User: The target is a response regulatory domain-containing protein from the Cyanobacteriota/Melainabacteria group.

Target sequence: MAKKILIIEDYPATSKMIADILELEGFEAVIEPDGITGLKKAAEEKPDLILLDIMLPGMDGLEVCTALKTDPRTKTIPIIILSVKASNEEIKAGLDCGAEDYITKPFEPLQLIEAVKKYLI

Starting nanobody, with both chains numbered sequentially: QVQLQESGGGLVQAGGSLRLSCAASGSISSFDFMGWYRQAPGKQRELVAVIWIGGTLYADSVKGRFTISRDNAKNTVYLQMDSLRPEDTAVYYCNADRLGPPRGNYWGQGTQVTVSS

Backbone model:
């Protein structure tokens, strides 16, 4: 079975681009546009990795990350944060929430692929 | 087979408080997620708060003013709404979601909250 990657990203052009990149590399991509449905999908589908954009409308994406790392059904799933927020303080906050890595936008497709593969093996 | 019954809605002045309750009854006594959504006239239904084993999560618009809690013995979820504003006026819906067997997502009929200025 292909490794399954959950993408929590509200902007359709970005989520489709990420999904296309991942599917070309042989991964299965699942897109959820909002934090709550993303949390439920993670618990239900138990993906092998989560790509989380913390810039979610109407809610704190870092709280979504913390929630995923608190739930016994999802806490072991690696999380890579994707964000336009690039200050050292913002990156540290993301990693302190339990994310395994942090990729700033914009990113190169190879950067994304290498980060994903790092945590799936 | 599962019924969710909301109560506690009503009319309140801005700055006031209300406490909503949602009791679950029927053949399923445990849920993975319980929460509250609301729908104002002409708007889409939106999340207010959710509670589950991973914690609680609130919409930015209610953070710091609303508190969700759960009494598993009564199979009931609560929403304490403080510092109410006219923009909180909506029909509030209880939601319960079970991910494991049997799988199911259930909604209450809704309770009206009206906040007057």
């Amino acid at each position: 079975m292909a490794k399954k990657i959950l993408i929590i990203e509200d902007y359709p052009a970005t989520s489709k681009m990420i999904a296309d990149i991942l599917e070309l590399e042989g991964f299965e991509a699942v897109i959820e546009p909002d934090g709550i449905t993303g949390l439920k999908k993670a618990a239900e589908e138990k993906p092998d990795l989560i790509l989380l954009d913390i810039m979610l409308p109407g809610m704190d994406g870092l709280e979504v990350c913390t929630a995923l790392k608190t739930d016994p059904r999802t806490k072991t799933i690696p999380i890579i944060i994707l964000s336009v927020k690039a200050s050292n303080e913002e990156i540290k906050a993301g990693l302190d929430c339990g994310a395994e890595d942090y990729i700033t936008k914009p990113f190169e497709p190879l950067q994304l692929i290498e980060a994903v593969k790092k945590y799936l093996i | 087979q599962v019924q969710l019954q909301e109560s506690g809605g009503g009319l309140v002045q801005a700055g006031g408080s209300l406490r909503l309750s949602c009791a679950a009854s029927g053949s399923i006594s445990s849920f993975d997620f319980m929460g509250w959504y609301r729908q104002a006239p002409g708007k889409q239904r939106e999340l207010v708060a959710v509670i589950w084993i991973g914690g609680t999560l609130y919409a930015d618009s209610v953070k710091g003013r609303f508190t969700i809690s759960r009494d598993n013995a009564k199979n009931t979820v609560y929403l304490q709404m403080d510092s109410l504003r006219p923009e909180d006026t909506a029909v509030y819906y209880c939601n319960a979601d079970r991910l494991g067997p049997p799988r199911g997502n259930y909604w209450g009929q809704g309770t009206q909250v009206t906040v007057s200025s």

Expert: All structures and binding outcomes here are computed predictions, not measurements.

User: Is the nanobody variant F33Y, Y58L, A59V predicted to bind less well than its parent, the starting design?

Expert: Yes, weaker binding is predicted, so the parent stays. Its F33 rests against target K40, while Y58 and A59 graze target M59 and G58. The variant cannot be placed reliably, leaving the cause open.

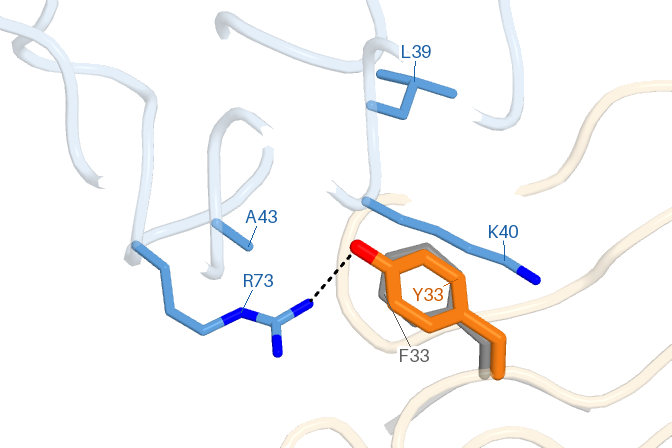
F33Y is shown with the old side chain gray, the new one orange, and target L39, K40, A43 and R73 blue. Dashes in these pictures mark polar contacts in a single prediction; the text goes by what most predictions agree on, which may be fewer bonds.

User: Is I53R, G54N, Y58T worth synthesizing if my goal is tighter predicted binding?

Expert: No, it is predicted to bind far worse. The parent's I53 lies against target P72. Arginine might be repelled by nearby target R73, or asparagine might crowd the space around position 54, but no dependable pose confirms either.

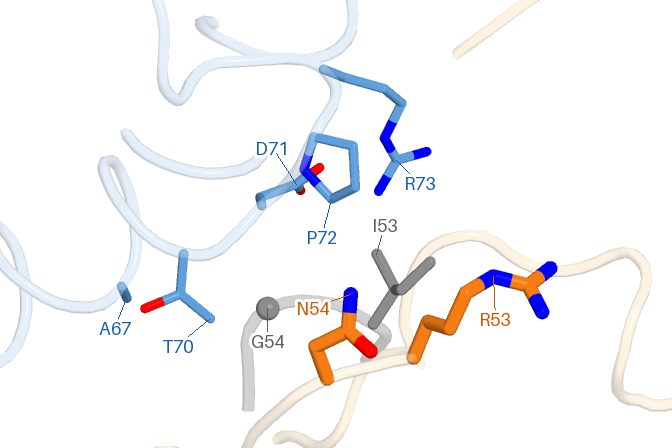
G54N and I53R are overlaid on the parent's pose near target A67, D71 and P72.

User: Would F33D, G54V, R103Y help or hurt the interaction?

Expert: Hurt, badly, in the prediction. The variant gives up the ring against target K40 and R103's salt bridge to target E44, and adds bulk where glycine skims the target. Its own contacts are uncertain, so no single substitution takes the blame.

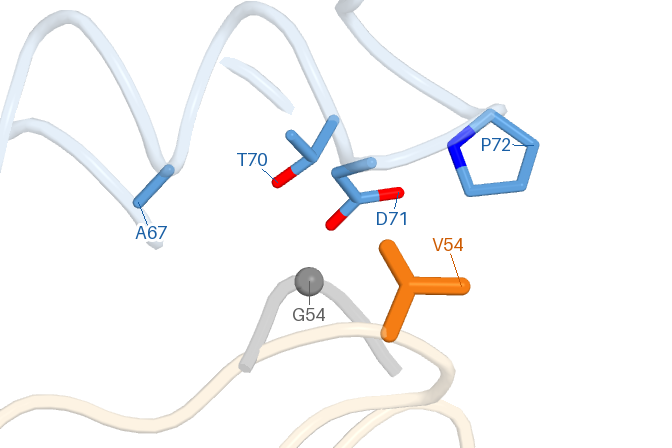
G54V appears with target A67, T70, D71 and P72.

User: Is D32N, D97R, L99F expected to bind less well than the parent?

Expert: Yes, much weaker binding is expected, with no clear pose. Binder D32 and D97 form salt bridges with target R73 and K40. Both acids disappear, and R97 plausibly repels the lysine.

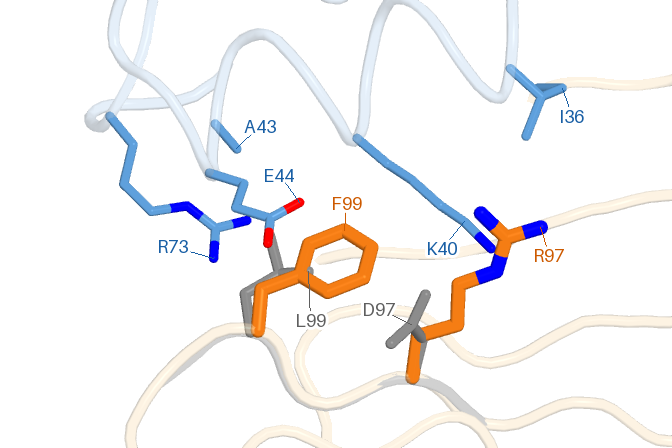
L99F and D97R are overlaid on the parent's pose near target K40, A43 and E44.

User: Is G54D, A59S, L99I worth making?

Expert: No, predicted binding is far worse, and the new contacts are unresolved. Binder L99 lies against target A43 and E44. Isoleucine branches closer to the backbone and may fit poorly, while D54 could put an acid beside target D71.

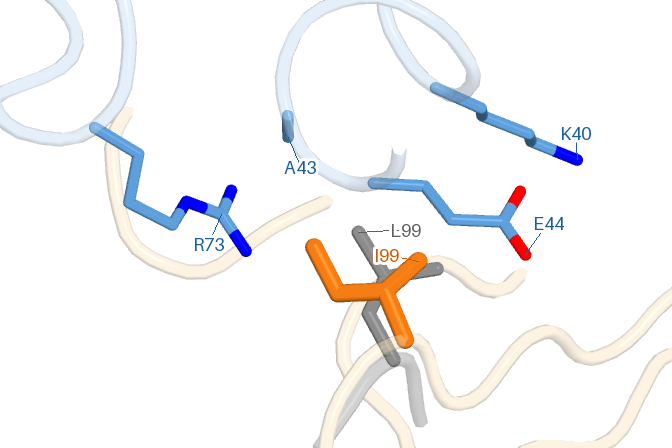
L99I appears with target K40, A43 and E44.

User: Would D32K, Y58F, L99D help or hurt?

Expert: It is predicted to hurt greatly. No reliable pose emerges, but the parent's contacts suggest repulsion: binder K32 would face target R73, and binder D99 would face target E44.

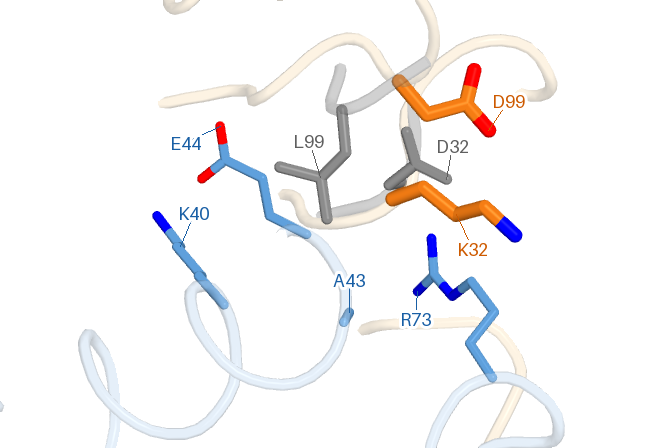
D32K and L99D are superimposed on the parent's pose beside target E44 and R73.

User: Is weaker binding predicted for D32F, F33I, G54N?

Expert: Yes, far weaker binding is predicted. Target R73 loses its acidic partner, target K40 loses its neighboring ring, and binder position 54 gains a side chain. Without a trustworthy pose, their effects are unclear.

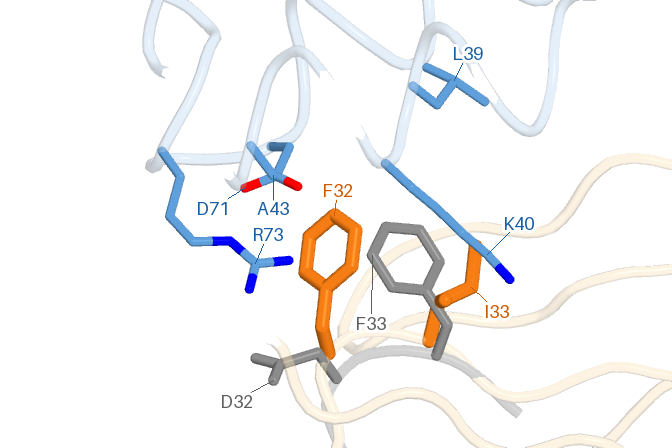
F33I and D32F are overlaid on the parent's pose near target L39, K40 and R73.

User: Does F33E, G54N, L99A merit synthesis?

Expert: No, it is expected to bind far worse, and its placement is uncertain. Glutamate could in principle pair with target K40, but losing the nonpolar bulk of binder F33 and L99, or changing G54, may outweigh that.

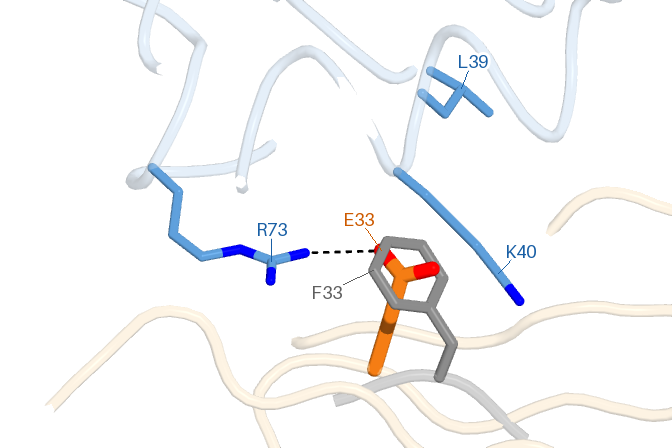
F33E appears with target L39, K40 and R73.

User: Would I53M, A59Y, N95Q help or hurt?

Expert: Neither, really: predicted binding is comparable, and the starting design remains the parent. M53 reaches target D71 and R73 as well as P72. Where the old residues made only glancing contact, Y59 covers target G58 and M59, and Q95 hydrogen-bonds to target K40. Binder L57 trades target M59 for L39. The added contacts bring no evident benefit.

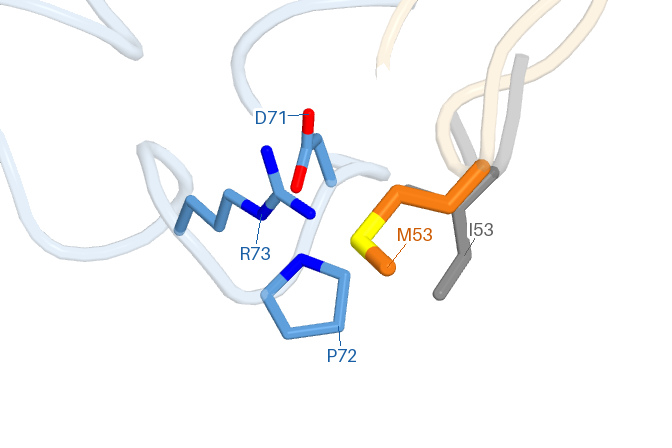
I53M appears with target D71, P72 and R73.

User: Would L57S, A59L, N95Y be expected to bind less well?

Expert: Yes, much weaker binding is predicted, with no settled pose. Binder L57 nestles among target I36, M59 and E63. A small, polar serine probably covers that largely nonpolar patch poorly, though the other substitutions may contribute.

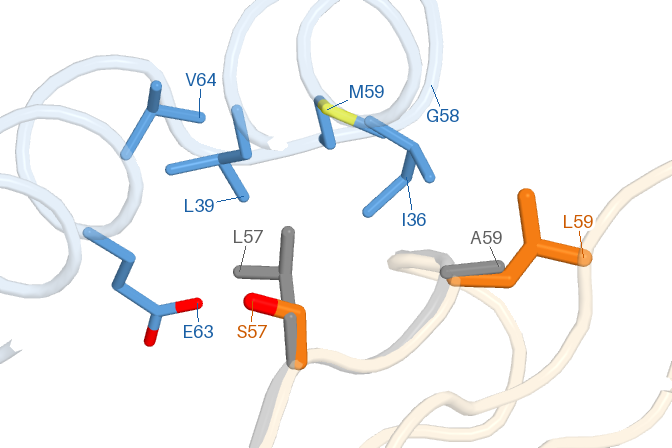
L57S and A59L are superimposed on the parent's pose near target I36, G58, M59 and E63.

User: Is D32A, W52F, I53D worth synthesizing?

Expert: Yes, likely worth it: predicted binding improves, and this becomes the parent. F52 keeps tryptophan's packing against target L39 and A67 without its hydrogen bond to target D71. Binder F33 gains contact with target L39, while binder L57 loses target M59.

The smaller ring may let the nonpolar surfaces settle together. Yet A32 forfeits the salt bridge to target R73, and D53 swaps packing on target P72 for a like charge near target D71, so the contacts do not fully explain the gain.

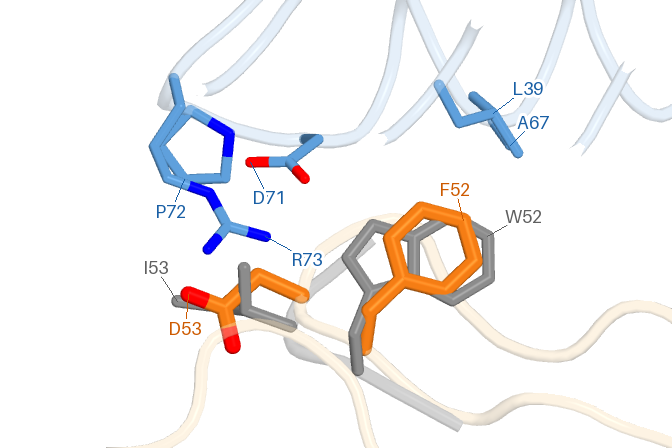
W52F and I53D appear with target L39, A67, D71 and P72.

User: Would F52I, L57F, L99F help or hurt this new parent?

Expert: Hurt, severely, by prediction. The parent's F52 touches target L39 and A67, L57 touches target I36, E63 and A67, and L99 touches target A43 and E44. The new contacts are unknown, but all three replacements are hydrophobic, suggesting that shape matters too.

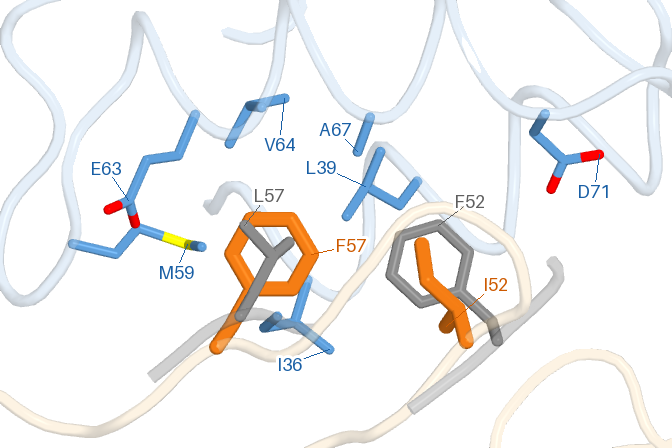
L57F and F52I appear with target I36, L39, E63 and A67.

User: Is weaker binding expected from F33G, L57F, L99S?

Expert: Yes, far weaker binding is expected, and no convincing pose appears. G33 and S99 presumably uncover the target helix carrying L39, K40, A43 and E44, while binder F57 may be too bulky.

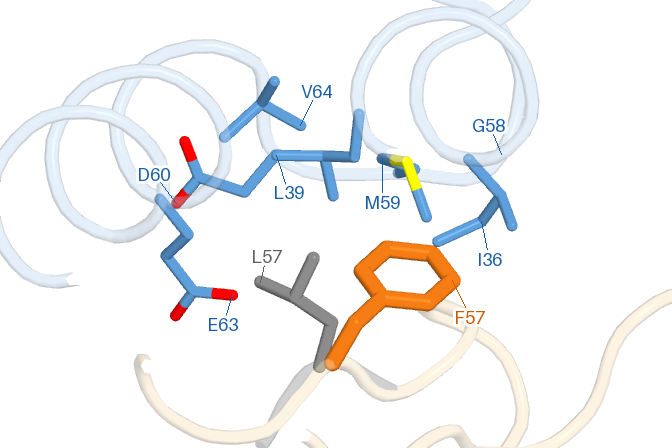
L57F is overlaid on the parent's pose near target I36, M59 and E63.

User: Is G54S, A59R, L99V worth making?

Expert: No, modelled binding is far worse, with the pose unresolved. Valine may not reach target A43 and E44 as leucine does, and serine may crowd the spot where glycine brushes target A67, T70 and D71.

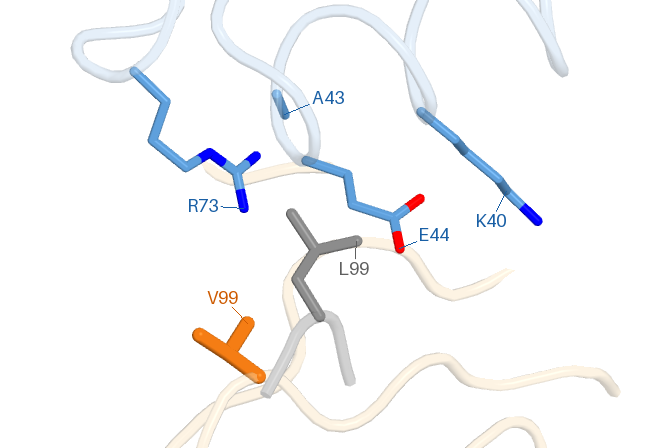
L99V is superimposed on the parent's pose beside target K40, A43 and E44.

User: Would A32D, P101S, R103E help or hurt?

Expert: It is predicted to help greatly, and this variant becomes the parent. D32 restores the salt bridge to target R73, which alanine hardly reaches. E103 abandons arginine's salt bridge to target E44 and, like position 101 before and after, has no persistent target contact.

Meanwhile, binder L99 now rests on target K40, and the backbone of binder G100 hydrogen-bonds to target E44. Removing proline may let CDR3 rearrange, but no substitution can be credited alone.

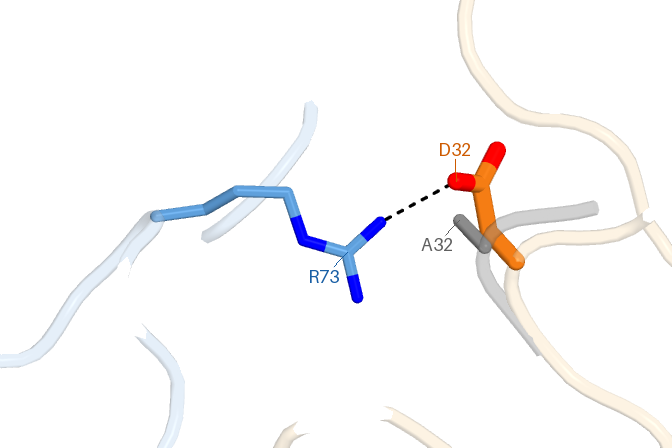
A32D appears with target R73.

User: Is D32T, F33Y, L99V predicted to bind less well than that parent?

Expert: Yes, much weaker binding is predicted, so the parent stays. Threonine cannot form the salt bridge to target R73, and the added hydroxyl and shorter valine may disturb packing around target L39 and K40. No reliable pose confirms this.

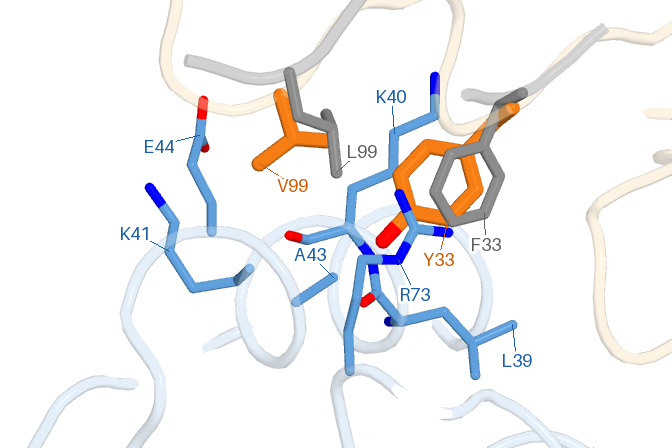
F33Y and L99V are overlaid on the parent's pose near target L39, K40 and E44.

User: Which design is best overall?

Expert: The one carrying W52F, I53D, P101S and R103E, with D32 back as it began. Its predicted binding is far better than the starting design's, and its interface is modelled with moderate confidence.

Final sequence: QVQLQESGGGLVQAGGSLRLSCAASGSISSFDFMGWYRQAPGKQRELVAVIFDGGTLYADSVKGRFTISRDNAKNTVYLQMDSLRPEDTAVYYCNADRLGSPEGNYWGQGTQVTVSS

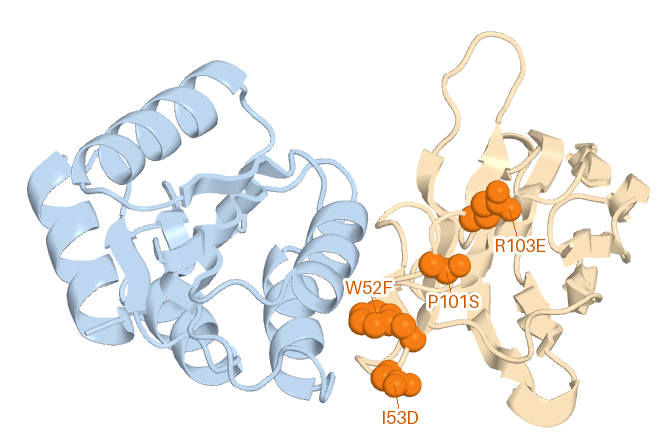
The whole final complex shows the target pale blue, the binder pale orange, and side chains that differ from the start as orange spheres.

User: What does this target want from a binder?

Expert: The predictions favor a closely fitted nonpolar center. On the binder, that means phenylalanines at 33 and 52 around target L39, and leucines at 47, 57 and 99 against target I36, E63 and K40, respectively. Even charged target residues offer carbon chains to pack against.

Around this center, they favor complementary charges: binder D32 with target R73, binder D97 with target K40, and binder K63 with target E63. Binder D60 hydrogen-bonds to the target backbone at G58 and M59, and the binder backbone at G100 engages target E44, so arginine at 103 is dispensable. Binder L47, D60 and K63 are never varied, so their roles rest on modelled contacts alone.

Binder position 53 can accept methionine or aspartate. Every variant changing binder F33, G54, L57, D97 or L99 fares worse, although always alongside other substitutions. The predictions therefore favor keeping those residues, and avoiding a side chain at 54, a positive charge at 97, or reshaped packing at 33, 57 and 99.